# Nanobody mutations at the surface of a VapC ribonuclease

The target was a VapC toxin family PIN domain ribonuclease from Devosia.

Target sequence: MILADTSAWINHWRTPNLRFARMLANQQIVMHPFVVGELATGSLKERHKTLLGLRRMYTLRPVAHDDVLDLMEARGLFSRGVGYMDLHLLAAALANPPVRIMTDDRRFGLVVGEFGLLA

Starting nanobody, numbered sequentially rather than by an antibody scheme: QVQLQESGGGLVQAGGSLRLSCAASGGTSNIFLMGWFRQAPGKEREFVAASLVYFDFTYYADSVRGRFTISRDNAKNTVYLEMNSLKPEDTAVYYCAAESLDSESDGSLEDMSFWGQGTQVTVSS

Computed backbone of the complex, before any changes:
């Protein structure tokens, strides 16, 4: 099971490939509500159809705000160039073994890799 | 083995419309992606559109976005390409392609494993 972040979704739509498409078809890609939210703020091609497709995916439950803040402090995840939404995705994956994270963001990828969760 | 048969090609005036069909047969239960490519004389084959099976995700080349629409009939294992506002530059042999969960191709969409024999589309000025 793989949680793809916003950067991974944008890359797939810009440059589609068979690997990502196969993972979608095998239900190996899981969603997060904040990824849907971030994608929805952009210029989605075929917007209505795309949002319907995203909403039908298996979706992880967000971790509580304060638990994400506790994670950030306990593991020193501040001042590393990752955003609050990135940390929400990390927390969701940690709460749902064996979910791993796919990202094209270099800084977030380094953080995810430290947890052994990089796809 | 998966076999693909295109139909619906022909000659049409610029600004006109055509609908291509591609029927899949032979081991179709594991097809997860179907799409269209085209090859003009002297050019490399290029991606046109694709549809993920059992999802509403569709992909289009920028050159056809807004003019072409891909759709599917999963009960018939058939994909369609509705081509509107056709231009002479759309003249090509159009190929149906498909990919199966039984295959291990992981590259770009050009690396799909199953191909039809093509149907000619000619757009006159």
């Amino acid at each position: 099971m793989i949680l793809a972040d916003t950067s991974a979704w944008i890359n797939h739509w810009r440059t589609p490939n068979l690997r990502f498409a196969r993972m979608l078809a095998n239900q190996q890609i899981v969603m997060h509500p904040f990824v849907v939210g971030e994608l929805a703020t952009g210029s989605l091609k075929e917007r209505h159809k795309t949002l319907l497709g995203l909403r039908r995916m298996y979706t992880l439950r967000p971790v509580a705000h304060d638990d994400v803040l506790d994670l950030m402090e306990a593991r020193g995840l501040f001042s590393r160039g990752v955003g609050y939404m990135d940390l929400h995705l990390l927390a969701a994956a940690l709460a749902n073994p064996p979910v791993r994270i796919m990202t094209d963001d270099r800084r977030f990828g380094l953080v995810v890799g430290e947890f052994g969760l990089l796809a | 083995q998966v076999q693909l048969q295109e139909s619906g090609g022909g000659l049409v005036q610029a600004g006109g419309s055509l609908r291509l069909s591609c029927a899949a047969s032979g081991g179709t239960s594991n097809i997860f992606l179907m799409g269209w490519f085209r090859q003009a004389p002297g050019k490399e084959r290029e991606f046109v559109a694709a549809s993920l099976v059992y999802f509403d995700f569709t992909y289009y080349a920028d050159s056809v976005r807004g003019r072409f629409t891909i759709s599917r009939d999963n009960a018939k294992n058939t994909v369609y390409l509705e081509m509107n506002s056709l231009k002479p530059e759309d003249t090509a042999v159009y190929y149906c392609a498909a990919e199966s969960l039984d295959s291990e191709s992981d590259g770009s969409l050009e690396d799909m494993s199953f191909w039809g024999q093509g149907t000619q589309v000619t757009v006159s000025s």

All structures and effects described here were computed from models of the binding interface, and none was measured.

## The three CDRs

Step 1 evaluated S108G, which was predicted to bind as strongly as the starting design. In CDR3, serine and glycine alike only grazed target Pro16, Asn17 and Leu18, suggesting that the hydroxyl contributed little. The starting design remained the current lead.

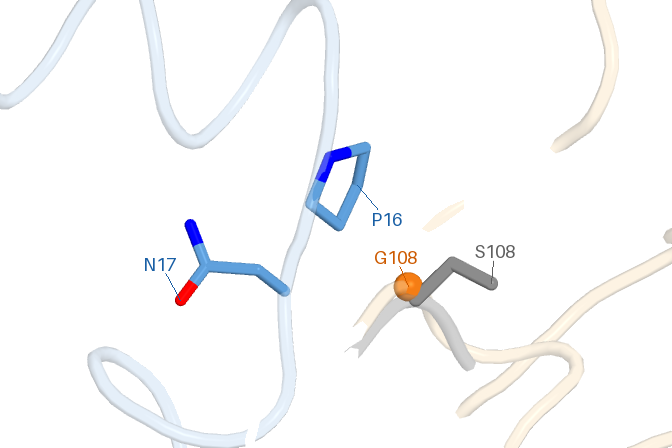
S108G beside target Pro16 and Asn17, with the old side chain in gray, the new one in orange and target residues in blue. Only one of the repeated predictions is pictured each time, with dashes for its possible hydrogen bonds; a bond that most other predictions lack is treated as absent in the text.

In step 2, D56L kept predicted binding steady and was not retained. Asp56 of CDR2 had rested against target Lys49 and formed a salt bridge with Arg56. Leucine gave up that charge pair but lay against target Lys49, Leu52, Gly53 and Arg56, while binder Phe55 reached target Ala25. The added nonpolar contact may have offset the lost bridge.

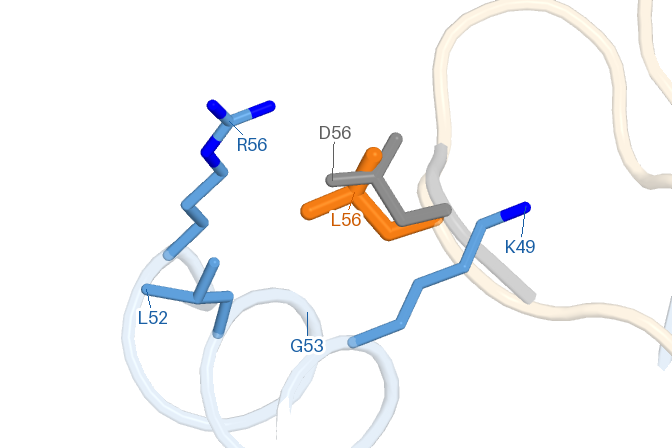
D56L with target Lys49, Leu52, Gly53 and Arg56.

Variant F32W, in step 3, behaved as a severely compromised binder in the prediction and was discarded. Phe32 of CDR1 had sat against target Ala21, Arg22 and Ala25, whereas the tryptophan variant could not be placed reliably. Small alanines let a ring lie close to a helix, and the larger indole perhaps did not fit there.

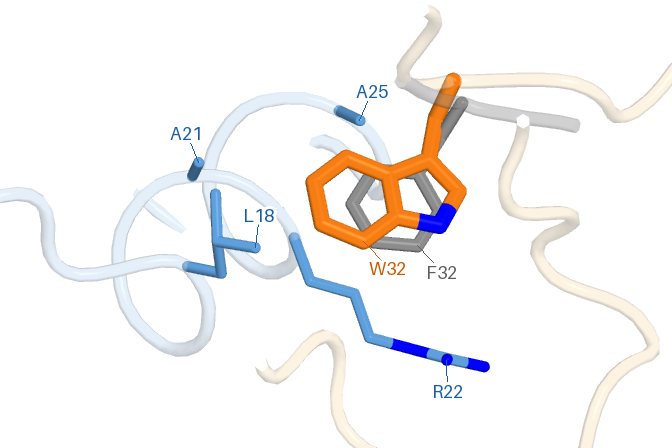
F32W with target Leu18, Ala21, Arg22 and Ala25.

Step 4 evaluated Y59V+E104S+G107L, which was predicted to bind far more weakly than the current lead and gave no trustworthy pose. Binder Tyr59 had hydrogen-bonded to target His12 and contacted Trp13 and Pro16. In CDR3, Gly107 had made a backbone hydrogen bond with target Leu18, and Glu104 had only skirted Arg22. Losing the tyrosine or crowding the glycine site could each have been responsible.

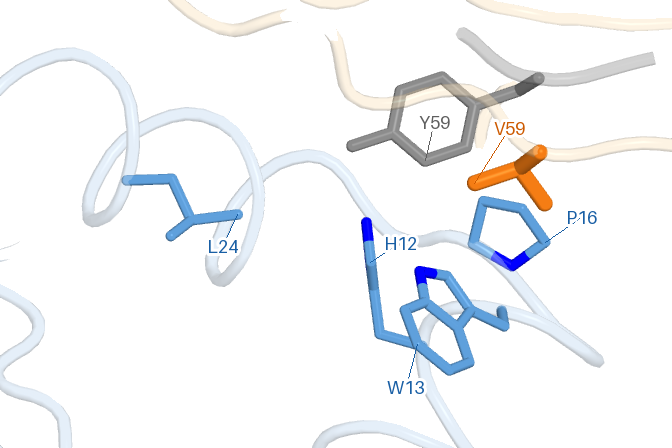
Y59V with target His12, Trp13, Pro16 and Leu24.

In step 5, L33F lowered predicted binding. The CDR1 phenylalanine reached target Pro16 and Leu18, where leucine had scarcely met Leu18, but CDR2 contacts shifted. Binder Phe55 gained target Trp9 and Leu54, and binder Asp56 paired with target Lys49. Meanwhile, binder Leu52 and Phe57 both lost target Leu24, and Phe57 also lost Gly53. The extra bulk appeared to disturb neighboring packing, and Leu33 was kept.

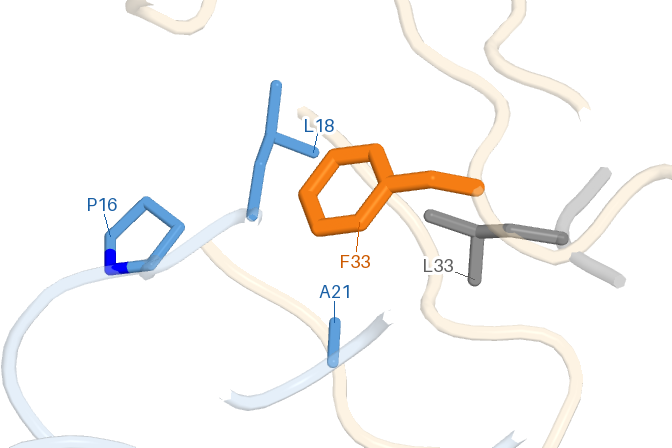
L33F with target Pro16, Leu18 and Ala21.

## The CDR2 loop

Variant V53I, in step 6, was modelled as an improved binder and became the current lead. Neither valine nor isoleucine made persistent contact with the target, so the contacts did not explain the gain. An indirect effect on the shape of CDR2 was possible.

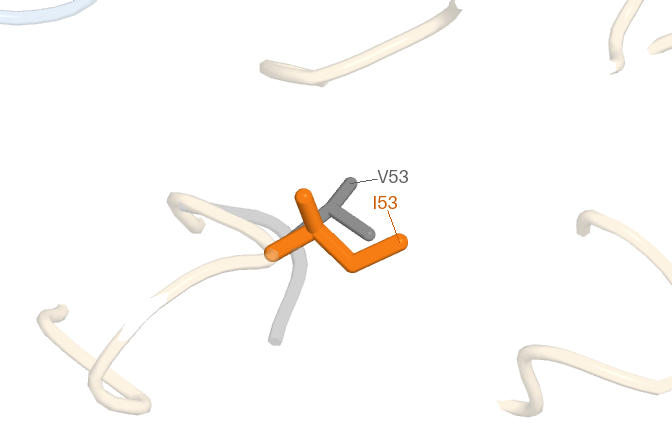
V53I, with no target residue near enough to be drawn.

Step 7 evaluated D56L again, now alongside Ile53, and this binder was predicted to bind more weakly than the current lead. Leucine settled against target Lys49, Leu52 and Gly53, replacing an aspartate that had only brushed Lys49 and Arg56. Binder Phe55 gained target Ala25 and binder Thr58 bonded to target Glu46. However, binder Tyr54 lost target Ala25, and Phe55 lost target Arg56 and Met57. The value of this leucine seemed to depend on the surrounding loop, and it was again set aside.

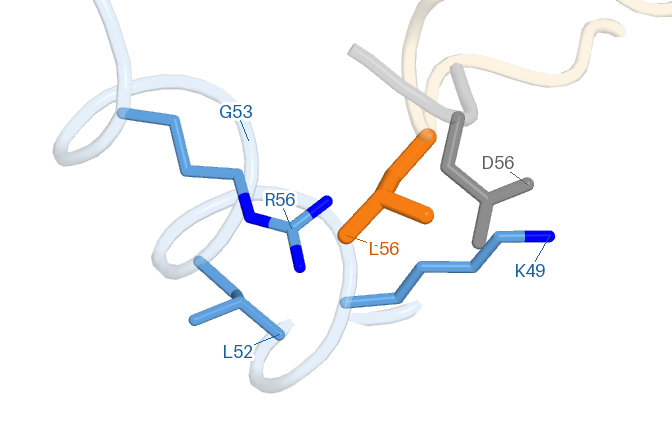
D56L in the Ile53 background, with target Lys49, Leu52, Gly53 and Arg56.

In step 8, Y54S+F57L+D106V reduced predicted binding and was rejected. Binder Phe57 had covered target Trp9, Trp13, Leu24, Gly53 and Leu54, a largely hydrophobic patch that the smaller leucine hardly reached. Binder Ser54 lacked the tyrosine's hydrogen bond to target Gln27 and its close fit with Ala25. In CDR3, Val106 stayed against target Arg19 and bonded to its backbone, but could not keep the salt bridge to Arg22. Any of these losses might have mattered.

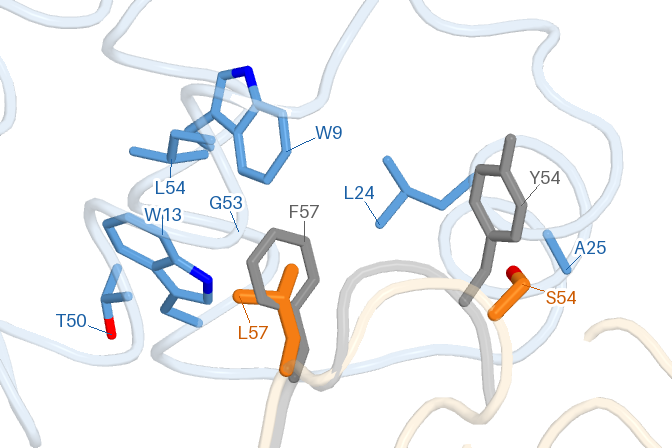
F57L and Y54S with target Trp9, Trp13, Leu24, Ala25, Thr50, Gly53 and Leu54.

## CDR3 and the target surface from Pro16 to Asn26

Variant L101F, in step 9, was computed to be equivalent to the current lead and was not adopted. The ring rested on target Arg22, Ala25 and Asn26, which leucine had only approached. Covering this partly polar surface apparently offered little benefit.

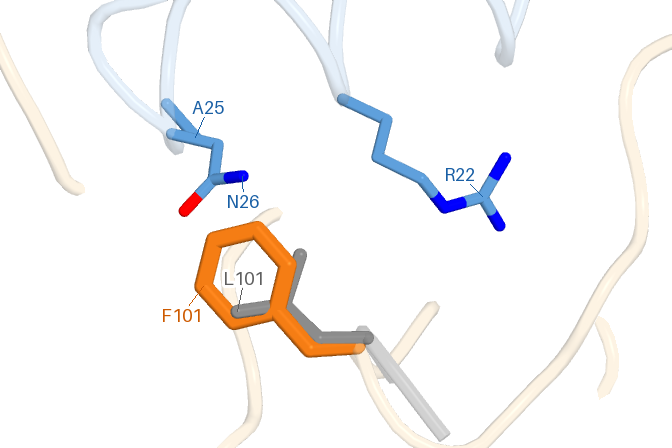
L101F with target Arg22, Ala25 and Asn26.

Step 10 evaluated L109F, which was predicted to bind more strongly and became the current lead. Phenylalanine preserved the leucine's contacts with target Pro16, Asn17 and Leu18 and extended to Ala21. Binder Thr58 also came against target Lys49. The broader ring probably filled the nonpolar surface formed by the proline, leucine and alanine more completely.

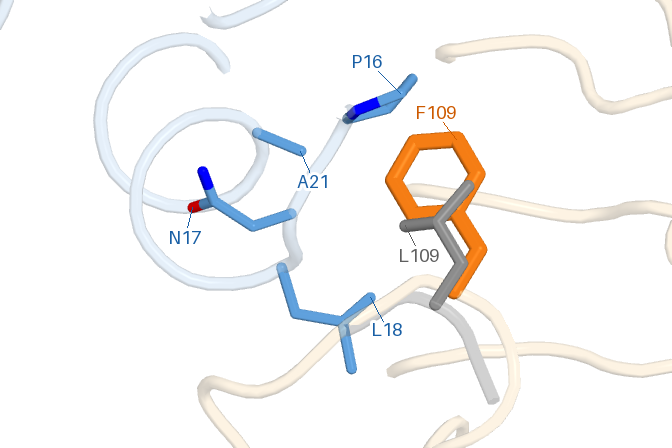
L109F with target Pro16, Asn17, Leu18 and Ala21.

In step 11, S100T left predicted binding essentially unchanged and was not kept. Serine had been in marginal contact with target Arg22, whereas binder Thr100 and Leu101 both formed backbone hydrogen bonds to it. That arginine already had other CDR3 partners, so further bonds may have added little.

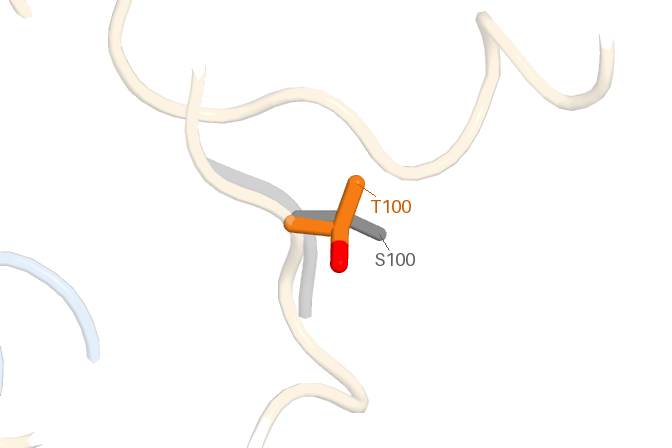
S100T, with no target residue close enough to be shown.

## CDR2 and the neighboring loops

Variant F55T+D56L+S100T, in step 12, was predicted to be an improved binder and became the current lead. Binder Thr55 only grazed target Ala25, giving up the phenylalanine's contacts with Leu24, Arg56 and Met57. Binder Leu56 exchanged the salt bridge to target Arg56 for packing against Lys49, Leu52, Gly53 and Arg56. Thr100 stayed at the fringe of target Arg22, which gained a backbone bond from binder Leu101 but lost its salt bridge with binder Glu99. Since neither D56L nor S100T had helped alone, a smaller residue at position 55 may have let Leu56 sit better. F55T was never tested singly, so the gain could be assigned only to the combination.

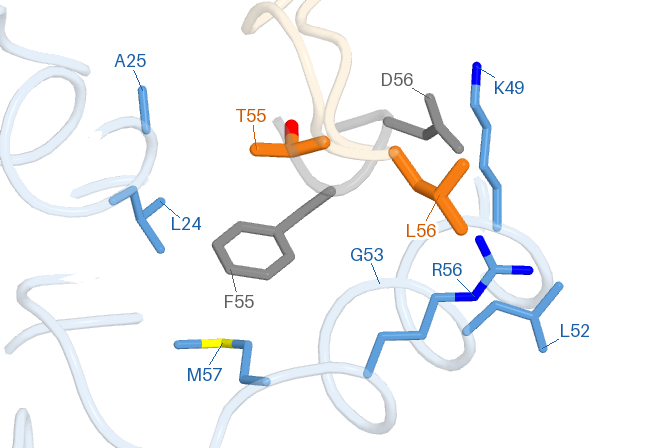
D56L and F55T with target Leu24, Ala25, Lys49, Leu52, Gly53, Arg56 and Met57.

Step 13 evaluated F32H+L52Y+L101F, which was predicted to bind far more weakly than the current lead and was discarded. The pose shifted, leaving binder His32 and Phe101 without stable contacts and binder Tyr52 only brushing target Leu24. Binder Leu56 also lost target Lys49, and binder Tyr59 lost target His12. L101F had been tolerated earlier, so the polar histidine and bulky tyrosine, both replacing hydrophobic residues beside target Ala21 and Ala25, were the likelier causes.

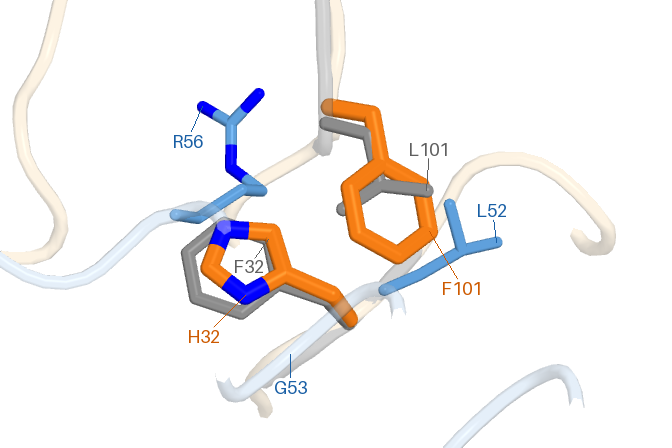
F32H and L101F, with the previous binder superimposed on the new pose, and target Leu52, Gly53 and Arg56.

In step 14, L52S held predicted binding level and was not carried forward. Serine abandoned the leucine's contacts with target Ala21, Leu24 and Ala25. However, binder Thr55 met target Leu24, and binder Phe57 and Tyr59 met target Trp13. These neighbors may have compensated for the missing side chain.

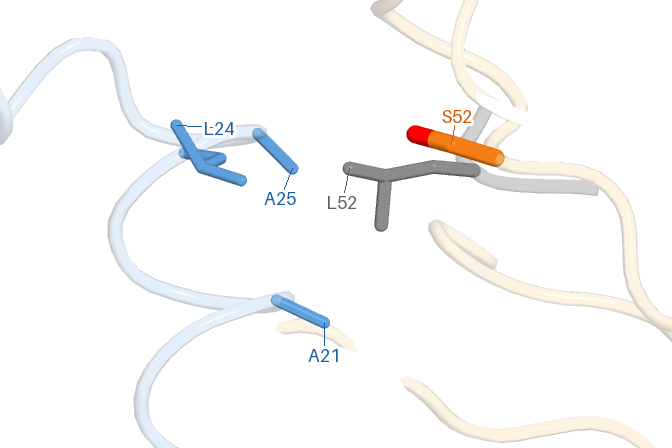
L52S with target Ala21, Leu24 and Ala25.

## Binder position 59 and target His12

Variant Y59L, in step 15, behaved as a compromised binder in the model, and tyrosine was retained. Leucine contacted target His12 and Trp13 but lost both the hydrogen bond to His12 and the contact with Pro16. The salt bridge from framework Arg65 to target Glu46 also disappeared, although binder Thr58 bonded to that glutamate. This single mutation suggested that hydrophobicity alone could not replace the tyrosine's ring and hydroxyl.

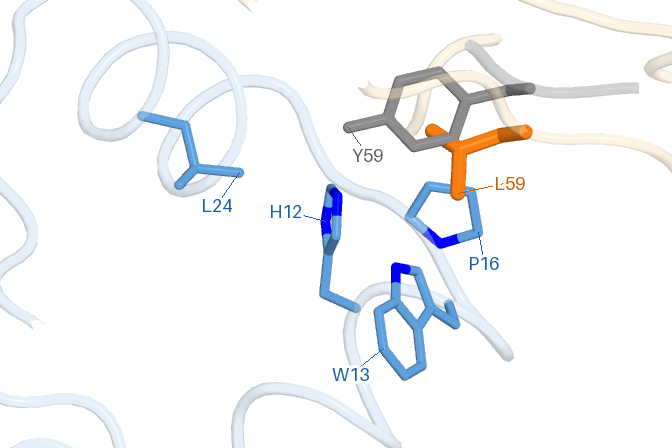
Y59L with target His12, Trp13, Pro16 and Leu24.

Step 16 evaluated Y59W+S103W+S108F, which was predicted to bind far more weakly than the current lead. Binder Trp59 lay against target Trp13 and Pro16, but bonded to the backbone of His12 and no longer rested on that residue. In CDR3, Trp103 preserved the backbone bond to target Arg22, Phe108 reached target Thr15, and Leu101 lost its bond to Arg22. The added bulk may have strained the fit, though no single mutation could be blamed.

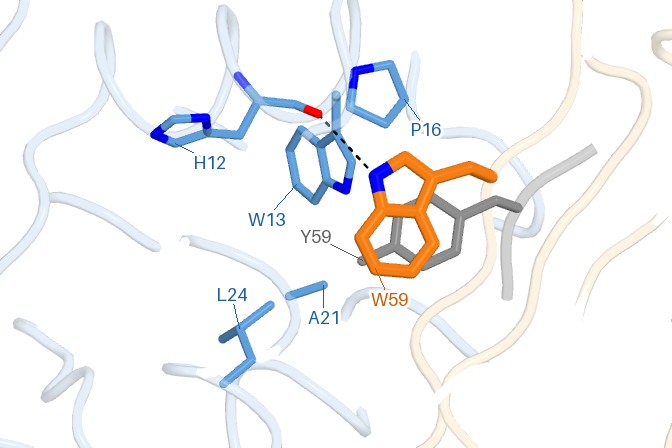
Y59W with target His12, Trp13, Pro16, Ala21 and Leu24.

In step 17, L52R+F57Y+Y59F sharply lowered predicted binding, and no dependable pose emerged. The mutations put a charge where binder Leu52 had met target Ala21, Leu24 and Ala25, added a hydroxyl to the ring facing target Trp9 and Leu54, and removed the hydroxyl suited to bonding with target His12. Each was a plausible mismatch, but their effects could not be separated.

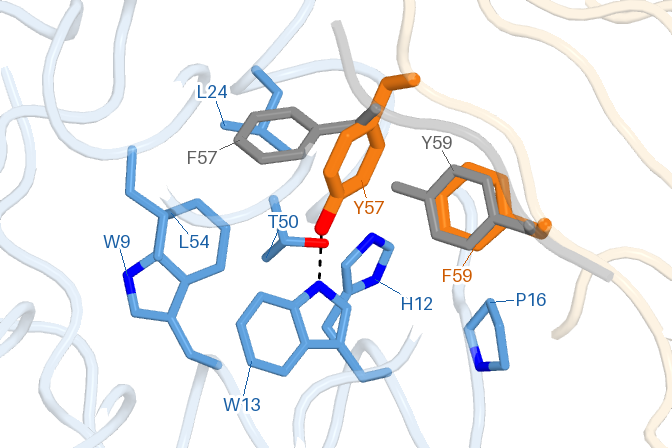
F57Y and Y59F with target Trp9, His12, Trp13, Pro16, Leu24, Thr50 and Leu54.

Variant Y59E+S103N+S105L, in step 18, was predicted to be a severely compromised binder. Binder Glu59 made only glancing contact with target His12, Trp13 and Pro16, and framework Asp62 and Arg65 lost their salt bridges to target Lys45 and Glu46. In CDR3, Asn103 and Leu105 kept their backbone bonds to target Arg22, and Leu105 gained target Leu18. The contacts thus pointed toward the loss of tyrosine, although this variant did not isolate it.

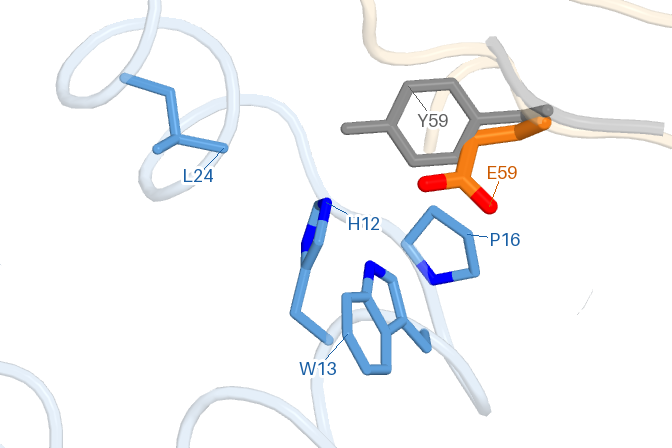
Y59E with target His12, Trp13, Pro16 and Leu24.

## The complex as a whole

The best design came from step 12 and carried V53I+F55T+D56L+S100T+L109F. It had a confidently modelled interface and was predicted to bind far more strongly than the starting nanobody.

Final sequence: QVQLQESGGGLVQAGGSLRLSCAASGGTSNIFLMGWFRQAPGKEREFVAASLIYTLFTYYADSVRGRFTISRDNAKNTVYLEMNSLKPEDTAVYYCAAETLDSESDGSFEDMSFWGQGTQVTVSS

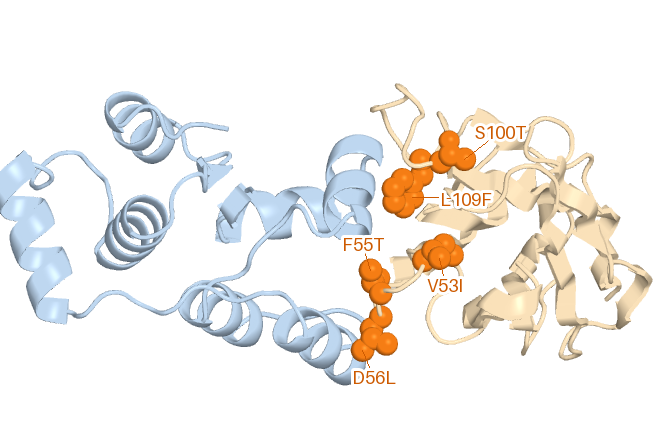
The whole final complex, with the target in pale blue, the binder in pale orange and side chains that differ from the start as orange spheres.

## What the target preferred

The predictions favored well-fitted aromatic side chains at the main contacts. Binder Phe32 lay over target Ala21, Arg22 and Ala25, and binder Phe57 covered the patch around target Trp9, Leu24 and Leu54. Binder Tyr59 supplied both a ring and a hydrogen bond at target His12, while Phe109 outperformed leucine beside target Pro16, Leu18 and Ala21. Elsewhere in CDR2, isoleucine was preferred at position 53, and Leu56 was favored only together with Thr55 and Thr100.

Polar contacts surrounded this core. Target Arg22 engaged the CDR3 backbone and binder Asp106, and target Leu18 bonded to the backbone of binder Gly107. Target Lys45 and Glu46 paired with framework Asp62 and Arg65. The individual contributions of these bonds were not isolated.

The predictions argued against enlarging binder positions 32 or 33 and against replacing Tyr59. With less certainty, because the mutations came in groups, they also disfavored replacing Phe57 or putting a bulky or charged residue at binder position 52, where serine was tolerated. Extra contacts alone, as at binder positions 100 and 101, did not ensure stronger predicted binding.